Mutations in an antibody Fv modelled against a PqqD family protein

The target was a PqqD family protein from an Acidobacteriota bacterium.

Target (residues unprefixed): MIAITPATVLRRRSDVRYRRIEGEAVVLRQSAAEVLVLNEVGASVLDLADGERSVGEWIDALAEEYEGNSITLARDVLAFAAELAEAGLLEPVAGRSEP

Starting Fv (heavy chain H: and light chain L:, each numbered sequentially): VH: EVQLVESGGGLIQPGGSLRLSCAASGLFDIQVNKSWVRQAPGKGLEWVSVIYVGGDTYYADSVKGRFTISRDNSKNTLYLQMNSLRAEDTAVYYCARSLFSLISWGQGTLVTVSS VL: DIQMTQSPSSLSASVGDRVTITCQASQDISSKLNWYQQKPGKAPKLLIYDATTLKTGVPSRFSGSGSGTDFTFTISSLQPEDIATYYCQQLYSSEHTFGQGTRLEIK

Predicted structure:
């Protein structure tokens, strides 16, 4: 499995549905029939996971909205992206993480 | 990585009460099904209770009516209220996230019920 | 309630051996079964979820198979660091019951 880096491009998997409710995201994995809820900043990551933006671009976008330590934010976003990929919510886009 | 940290264990007499806490930290909160699992000294793992994302709760027969699982999503904290404690409740209590691919465990907190 | 019967309860094997542990559910649980490794004094560690899926970072010598009621956990070539107790757990029903555990020792 390719490690998640700022250059990695991820998209939501096709069997994932989600709906924003008051900033949070209620997420359904149809293949697993399981529900989870992401807080507002996690929901923003789902919005950004469009198969076009890199994780580095997510970090930049979130830094503008969620004022904080940029090193800590980058580490947290990378770890979260890896966790969502493990959970089957996100997948890498083939050939998109190469410079 | 989400870290789960249990607290609230200790030595208590039979009939007493304790409240266990399990805190998760981090910028990203993932509300998933959460469980308490216990292990008596030298014994196997025993599922105790689960709270589902939707709020439904379930309990093992051995604790039903005495233990209550709850959560505070604003603090990203899971609780286990344990009442009418018995010697057989002596165990290390772990909290865990109970979604398939997101399973993670805390390090456990020891509850000893003894006169 | 769903009962999980794990076999054997203990097992001794040599480094390099293939090790097989089984878990039988009292009813069909589809593929809703996890396998855990627990070393003394430590929290359990998830190895395999959804019966067959290896958790990221777990060595490929570990594998799981089965669905329905009969499940198998395999270590293809036993290593010294694999000494532990292994548990199955069903998550099909609302009560997430465990098997009794299998203590694995090296000869």
């Amino acid at each position: 499995m390719i490690a998640i880096t700022p250059a990695t491009v991820l998209r939501r998997r096709s069997d994932v549905r989600y709906r924003r409710i008051e900033g949070e995201a209620v997420v359904l994995r149809q293949s697993a029939a399981e529900v989870l809820v992401l807080n507002e900043v996690g929901a923003s990551v789902l919005d950004l996971a469009d198969g076009e933006r890199s994780v580095g671009e997510w970090i930049d976008a979130l830094a503008e909205e969620y004022e904080g330590n940029s090193i800590t934010l980058a580490r947290d976003v990378l770890a979260f992206a890896a966790e969502l990929a493990e959970a089957g919510l996100l997948e890498p886009v083939a050939g998109r993480s190469e410079p | 990585e989400v870290q789960l940290v249990e607290s609230g264990g200790g030595l208590i007499q039979p009939g007493g009460s304790l409240r266990l806490s399990c805190a998760a930290s981090g910028l990203f909160d993932i509300q998933v099904n959460k469980s308490w699992v216990r292990q008596a000294p030298g014994k196997g793992l025993e599922w105790v209770s689960v709270i589902y994302v939707g709020g439904d709760t379930y309990y093992a027969d051995s604790v039903k009516g005495r233990f209550t699982i709850s959560r505070d999503n604003s603090k990203n904290t899971l609780y286990l209220q344990m009442n009418s404690l018995r010697a057989e409740d002596t165990a290390v209590y772990y909290c865990a996230r109970s979604l398939f691919s997101l399973i993670s465990w805390g390090q456990g907190t020891l509850v000893t019920v003894s006169s | 309630d769903i009962q999980m019967t794990q076999s054997p309860s203990s097992l001794s094997a040599s480094v390099g051996d293939r090790v097989t542990i089984t878990c039988q559910a009292s009813q069909d649980i589809s593929s809703k079964l996890n396998w855990y490794q627990q070393k003394p004094g430590k929290a359990p560690k998830l190895l395999i979820y959804d019966a067959t899926t290896l958790k990221t970072g777990v060595p490929s010598r570990f594998s799981g198979s089965g669905s329905g009621t009969d499940f198998t956990f395999t270590i293809s070539s036993l290593q010294p660091e694999d000494i532990a107790t292994y548990y199955c757990q069903q998550l099909y029903s609302s009560e997430h019951t465990f098997g009794q555990g299998t203590r694995l020792e090296i000869k």

All structures and outcomes were computed, with no laboratory measurement behind any of them.

Step 1. With H:F28Y/H:S101R/L:H96N in place, the binder was predicted to bind worse than the starting design, the first incumbent. In CDR-H1, H:F28 had lain against a largely nonpolar helical patch of V41, G42, V45, D76, V77 and F80. Tyrosine kept only V41 and D76, suggesting that its hydroxyl fitted poorly. In CDR-H3, H:R101 formed a salt bridge with E34 but approached the like-charged R29, while L:96 stayed clear of the target. The mutations were not carried forward.

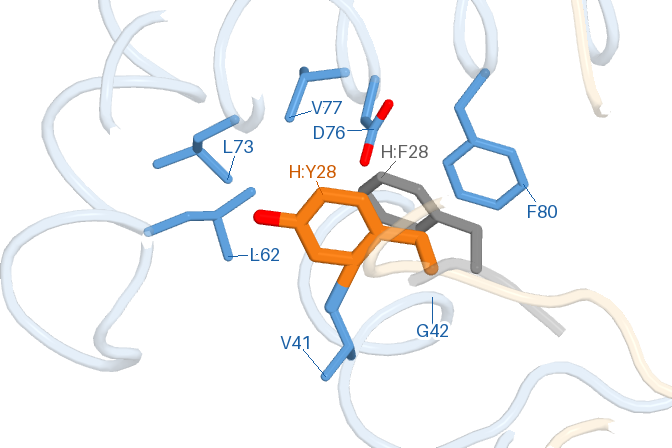
H:F28Y with target residues including V41, D76 and F80; in close-ups the old side chain is gray, the new one orange and the target's residues blue. Dashes in these pictures mark polar contacts in a single prediction; the text follows the consensus of the predictions, so the two can differ.

Step 2. Predicted binding strength for the H:F28N/L:T56V variant was far lower than for the incumbent. The complex could not be modelled reliably, so the new contacts were unknown. Asparagine removed the aromatic ring from the helical patch, and valine removed the CDR-L2 hydroxyl that had hydrogen-bonded to E86. Either loss could have mattered.

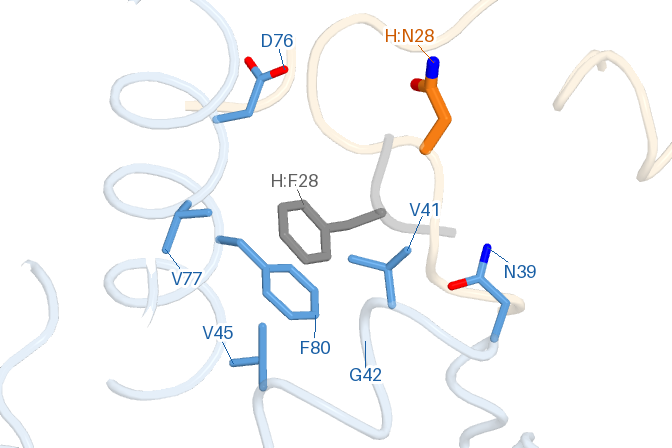
H:F28N with target residues including V41, V45, V77 and F80.

Step 3. In this binder, H:I30R reduced predicted binding. The CDR-H1 isoleucine had nestled against L36, L38, F80 and E83, whereas arginine only grazed N39. The binder shifted, and H:L27 and H:D29 lost their backbone hydrogen bonds to N39, although new bonds formed elsewhere. A long, charged side chain apparently suited this mostly hydrophobic site poorly, even with E83 nearby.

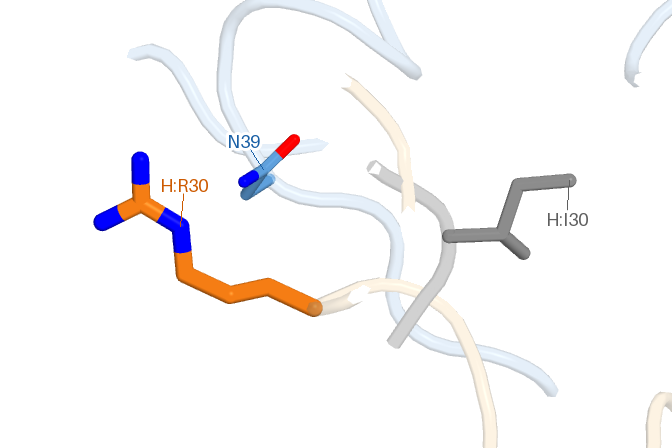
H:I30R with target N39, the old binder laid onto the new pose.

Step 4. The modelled complex between the target and the H:R97L/H:L99S variant held about as tightly as the incumbent's. In CDR-H3, leucine gave up the salt bridge from H:R97 to E83, and serine barely reached E34, against which H:L99 had rested. Neither contact seemed essential in this background, and the incumbent was retained.

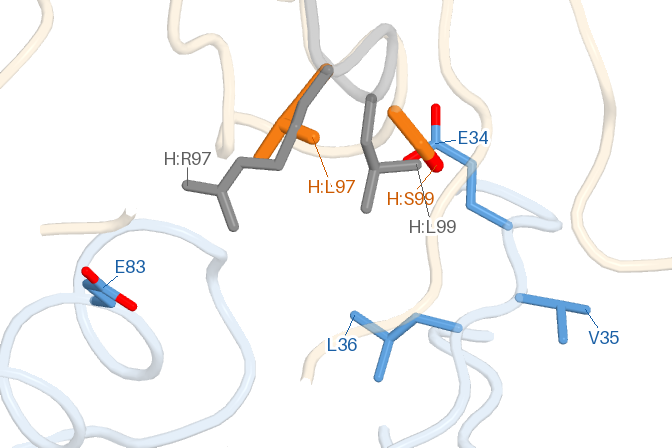
H:R97L/H:L99S with target E34, V35, L36 and E83.

Step 5. Under H:F28Y/H:L99I, the predicted affinity moved downward. Tyrosine touched only V41 of the helical patch. H:I99 lay against E83 and A87 instead of E34, and H:F100 gained L36 and L89. The added CDR-H3 packing may have failed to offset the loss at H:28, though the mutations were not tested separately.

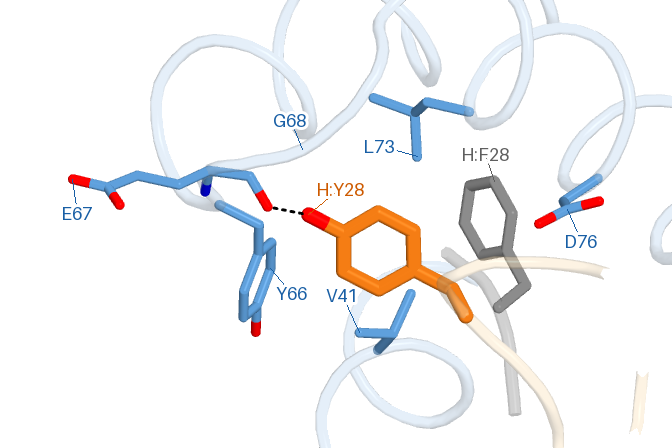
H:F28Y with target residues including V41, L73 and D76, the old binder laid onto the new pose.

Step 6. With H:F28W/L:Y49D in place, the binder was expected to bind far worse. Tryptophan covered the same patch as phenylalanine and added a hydrogen bond to the D76 backbone, but neighbouring H:L27 lost its hold on N39 and V41. At framework position L:49, aspartate lost the tyrosine's hydrogen bond to E86. A bulkier ring disturbing CDR-H1 and a negative charge near E86 were both plausible causes.

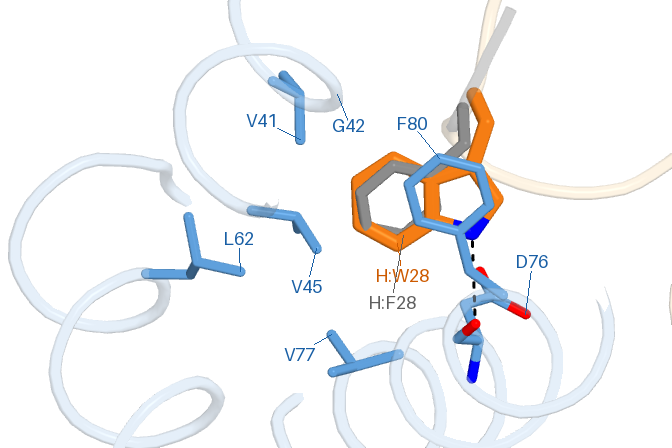
H:F28W with target residues including V41, V45, D76 and F80.

Step 7. Computed binding strength for the H:L27F/H:F28W variant was lower than for the incumbent. H:F27 kept V41 and reached L73 and D76, but lacked the backbone hydrogen bond to N39. H:W28 again bonded to the D76 backbone, yet packed only against D76 and F80. The adjacent enlarged side chains may have kept each other from seating well.

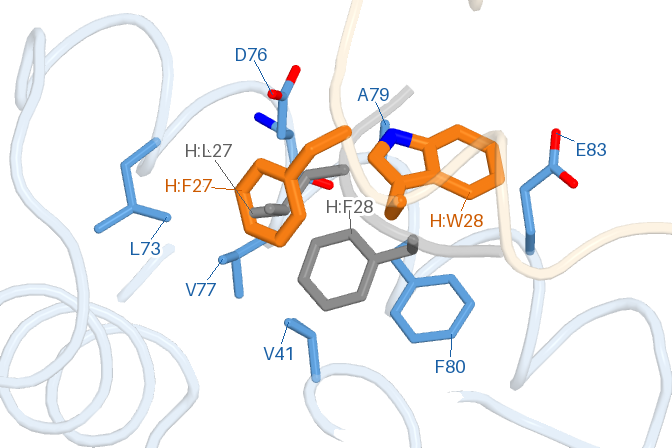
H:L27F/H:F28W with target residues including V41, L73, D76 and F80.

Step 8. In this binder, H:F28Y/H:S101R weakened modelled binding. Tyrosine retained V41, D76 and F80 but lost G42, V45 and V77. H:R101 again paired with E34, where serine had made no firm contact. This repeated step 1 without L:H96N, so the light-chain mutation was not needed for a decline. Incomplete coverage of the patch was common to the tyrosine variants.

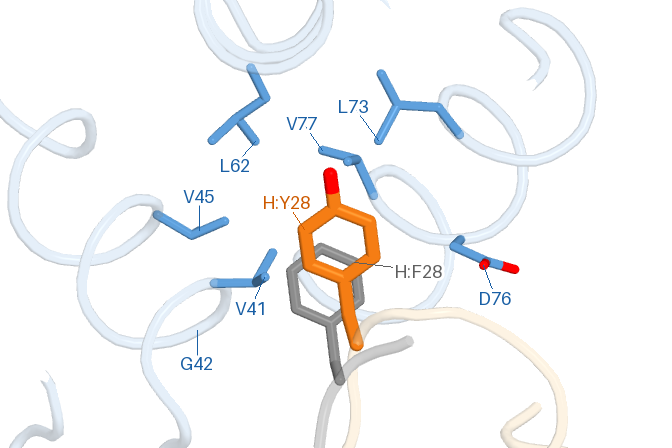
H:F28Y with target residues including V41, G42, V45 and V77.

Step 9. The complex between the target and the H:D29K variant was predicted to hold far more tightly than the incumbent's. Lysine preserved the packing and main-chain pairing with N39 and added a further backbone hydrogen bond to it. H:L99 moved from E34 to E83 and A87, and H:F100 gained L36, but the same rearrangement had appeared in weaker variants. Replacing a negative charge with a positive one may have suited this acidic target, although lysine formed no salt bridge. The variant became the incumbent.

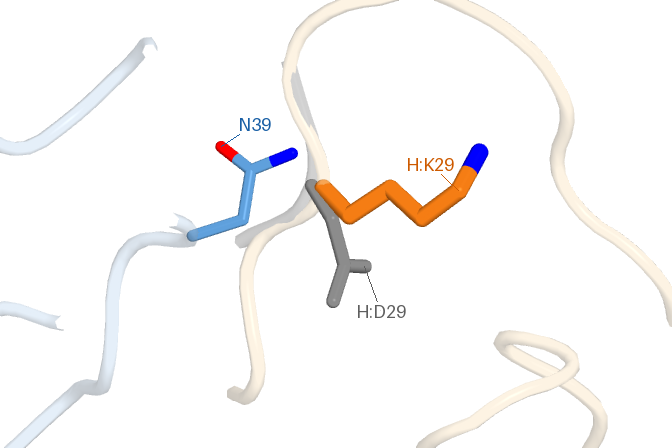
H:D29K with target N39.

Step 10. Under H:F28Y/H:K29H/L:T56N, the expected affinity moved sharply downward. Tyrosine once more missed G42, V45 and V77. Histidine kept the lysine's contacts with N39 but would carry less positive charge. L:N56 retained a backbone hydrogen bond to E86 while losing the threonine's side-chain bond, and L:Y49 lost its bond to the E86 backbone. The decline could not be assigned to one mutation, and H:K29 stayed.

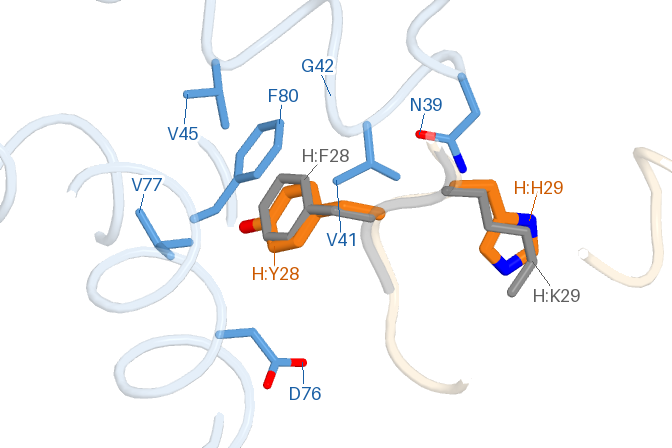
H:F28Y/H:K29H with target residues including N39, V41, D76 and F80.

Step 11. With H:F28L/L:L54I in place, the binder was computed to bind far worse. Leucine touched the same target residues as phenylalanine, and L:54 in CDR-L2 only brushed E86 before and after. H:L27 traded V41 for L73, and H:V32 lost L36. These modest changes did not explain so large a drop, though leucine may have filled the patch less fully than a flat ring.

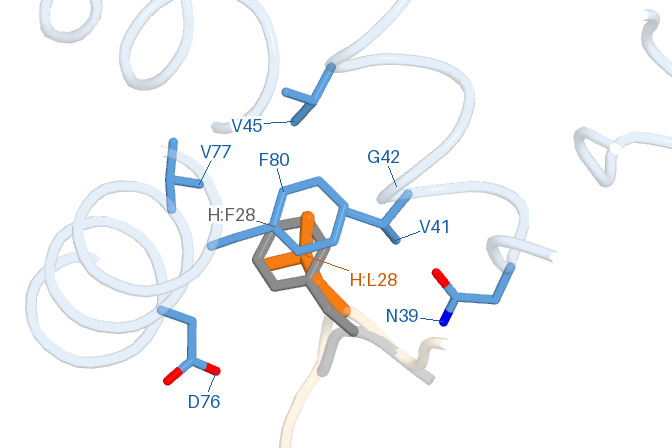
H:F28L with target residues including V41, V45, V77 and F80.

Step 12. Predicted binding strength for the H:Y52L/H:V53I/L:S31N variant was higher than for the incumbent. In CDR-H2, H:I53 packed against the strand residue L36, where valine had met V35. Neither H:52 nor L:31 in CDR-L1 made lasting contact with the target before or after. The new hydrophobic contact may have helped, but indirect effects of the other mutations were equally possible. All three were carried forward.

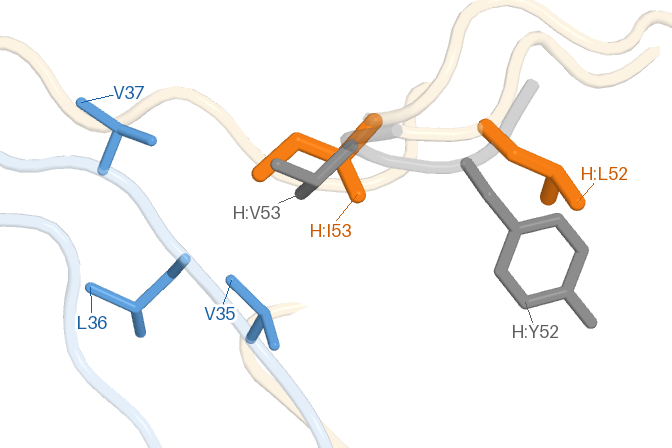
H:Y52L/H:V53I with target V35, L36 and V37.

Step 13. In this binder, H:I53R left predicted binding about unchanged. Arginine kept L36, added V35 and hydrogen-bonded to the V35 backbone. Its aliphatic stem could presumably stand in for isoleucine, with the new bond bringing no net benefit. The incumbent kept H:I53.

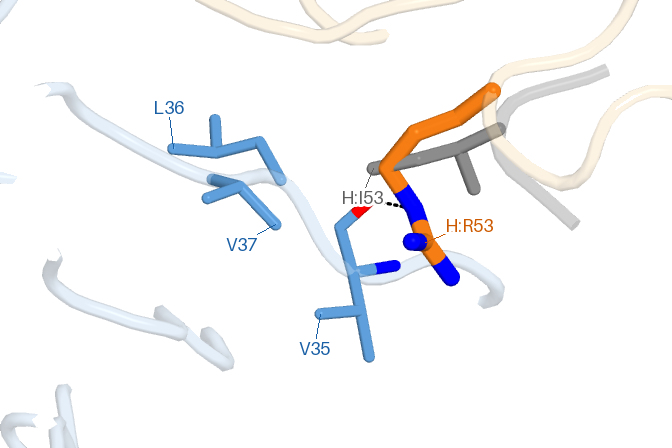
H:I53R with target V35, L36 and V37.

Step 14. The modelled complex between the target and the H:V32A/H:I53V variant held more tightly than the incumbent's. Alanine in CDR-H1 largely withdrew from L36, and the restored H:V53 returned from L36 to V35. H:L99 then packed against L36, while H:F100 gained A32 and a backbone hydrogen bond to E34. The smaller side chains may together have made room for CDR-H3. This variant became the incumbent, showing that H:I53 was dispensable here.

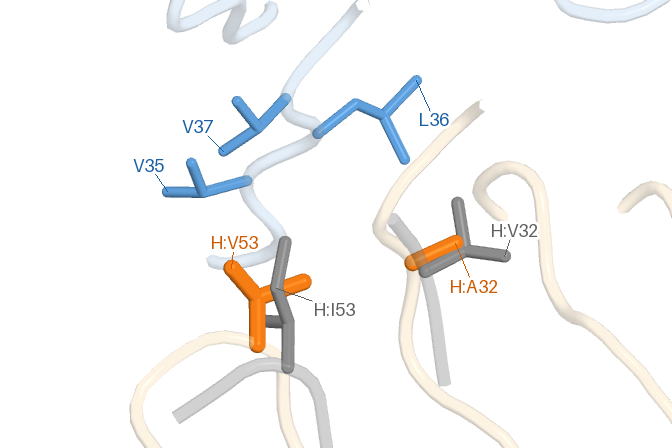
H:V32A/H:I53V with target V35, L36 and V37.

Step 15. Under H:S98A, the computed affinity barely moved. Serine and alanine at this CDR-H3 position both only skimmed E34 and L36, so the hydroxyl appeared to contribute little. The incumbent was retained.

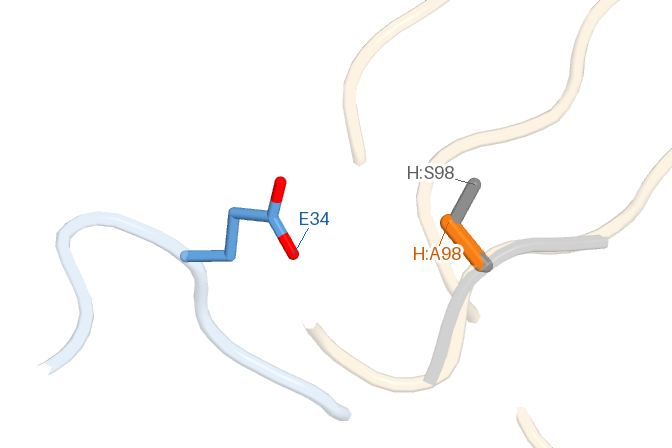
H:S98A with target E34.

The best design was the step 14 variant, carrying H:D29K/H:V32A/H:Y52L/L:S31N. It had a confidently modelled interface and was predicted to bind far better than the starting design.

Final Fv: VH: EVQLVESGGGLIQPGGSLRLSCAASGLFKIQANKSWVRQAPGKGLEWVSVILVGGDTYYADSVKGRFTISRDNSKNTLYLQMNSLRAEDTAVYYCARSLFSLISWGQGTLVTVSS VL: DIQMTQSPSSLSASVGDRVTITCQASQDISNKLNWYQQKPGKAPKLLIYDATTLKTGVPSRFSGSGSGTDFTFTISSLQPEDIATYYCQQLYSSEHTFGQGTRLEIK

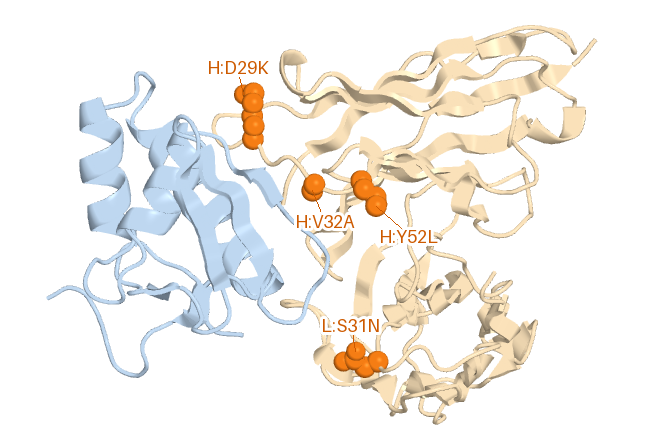
The whole final complex, with the target pale blue, the binder pale orange and the side chains that differ from the start as orange spheres.

Overall, the predictions favored an interface built around CDR-H1. They favored phenylalanine at H:28 against V41, G42, V45, D76, V77 and F80, and hydrophobic isoleucine at H:30 against L36, L38 and F80. Lysine was preferred to aspartate at H:29, within a loop whose backbone bonded to N39 through H:L27 and H:K29 and to V37 through H:Q31.

Around L36, they favored small side chains at H:32 and H:53 in combination, with hydrophobic H:L99 and H:F100 covering L36 and A87. The hydroxyl-bearing L:Y49 and L:T56 held E86. H:53 also tolerated arginine and H:98 alanine, while the H:R97 salt bridge to E83 appeared dispensable in the starting background.

The predictions argued against arginine at H:30 and against replacing H:F28, L:Y49 or L:T56. Every variant altering those last three fared worse, although each also carried other mutations. An added salt bridge or hydrogen bond did not by itself signal better predicted binding.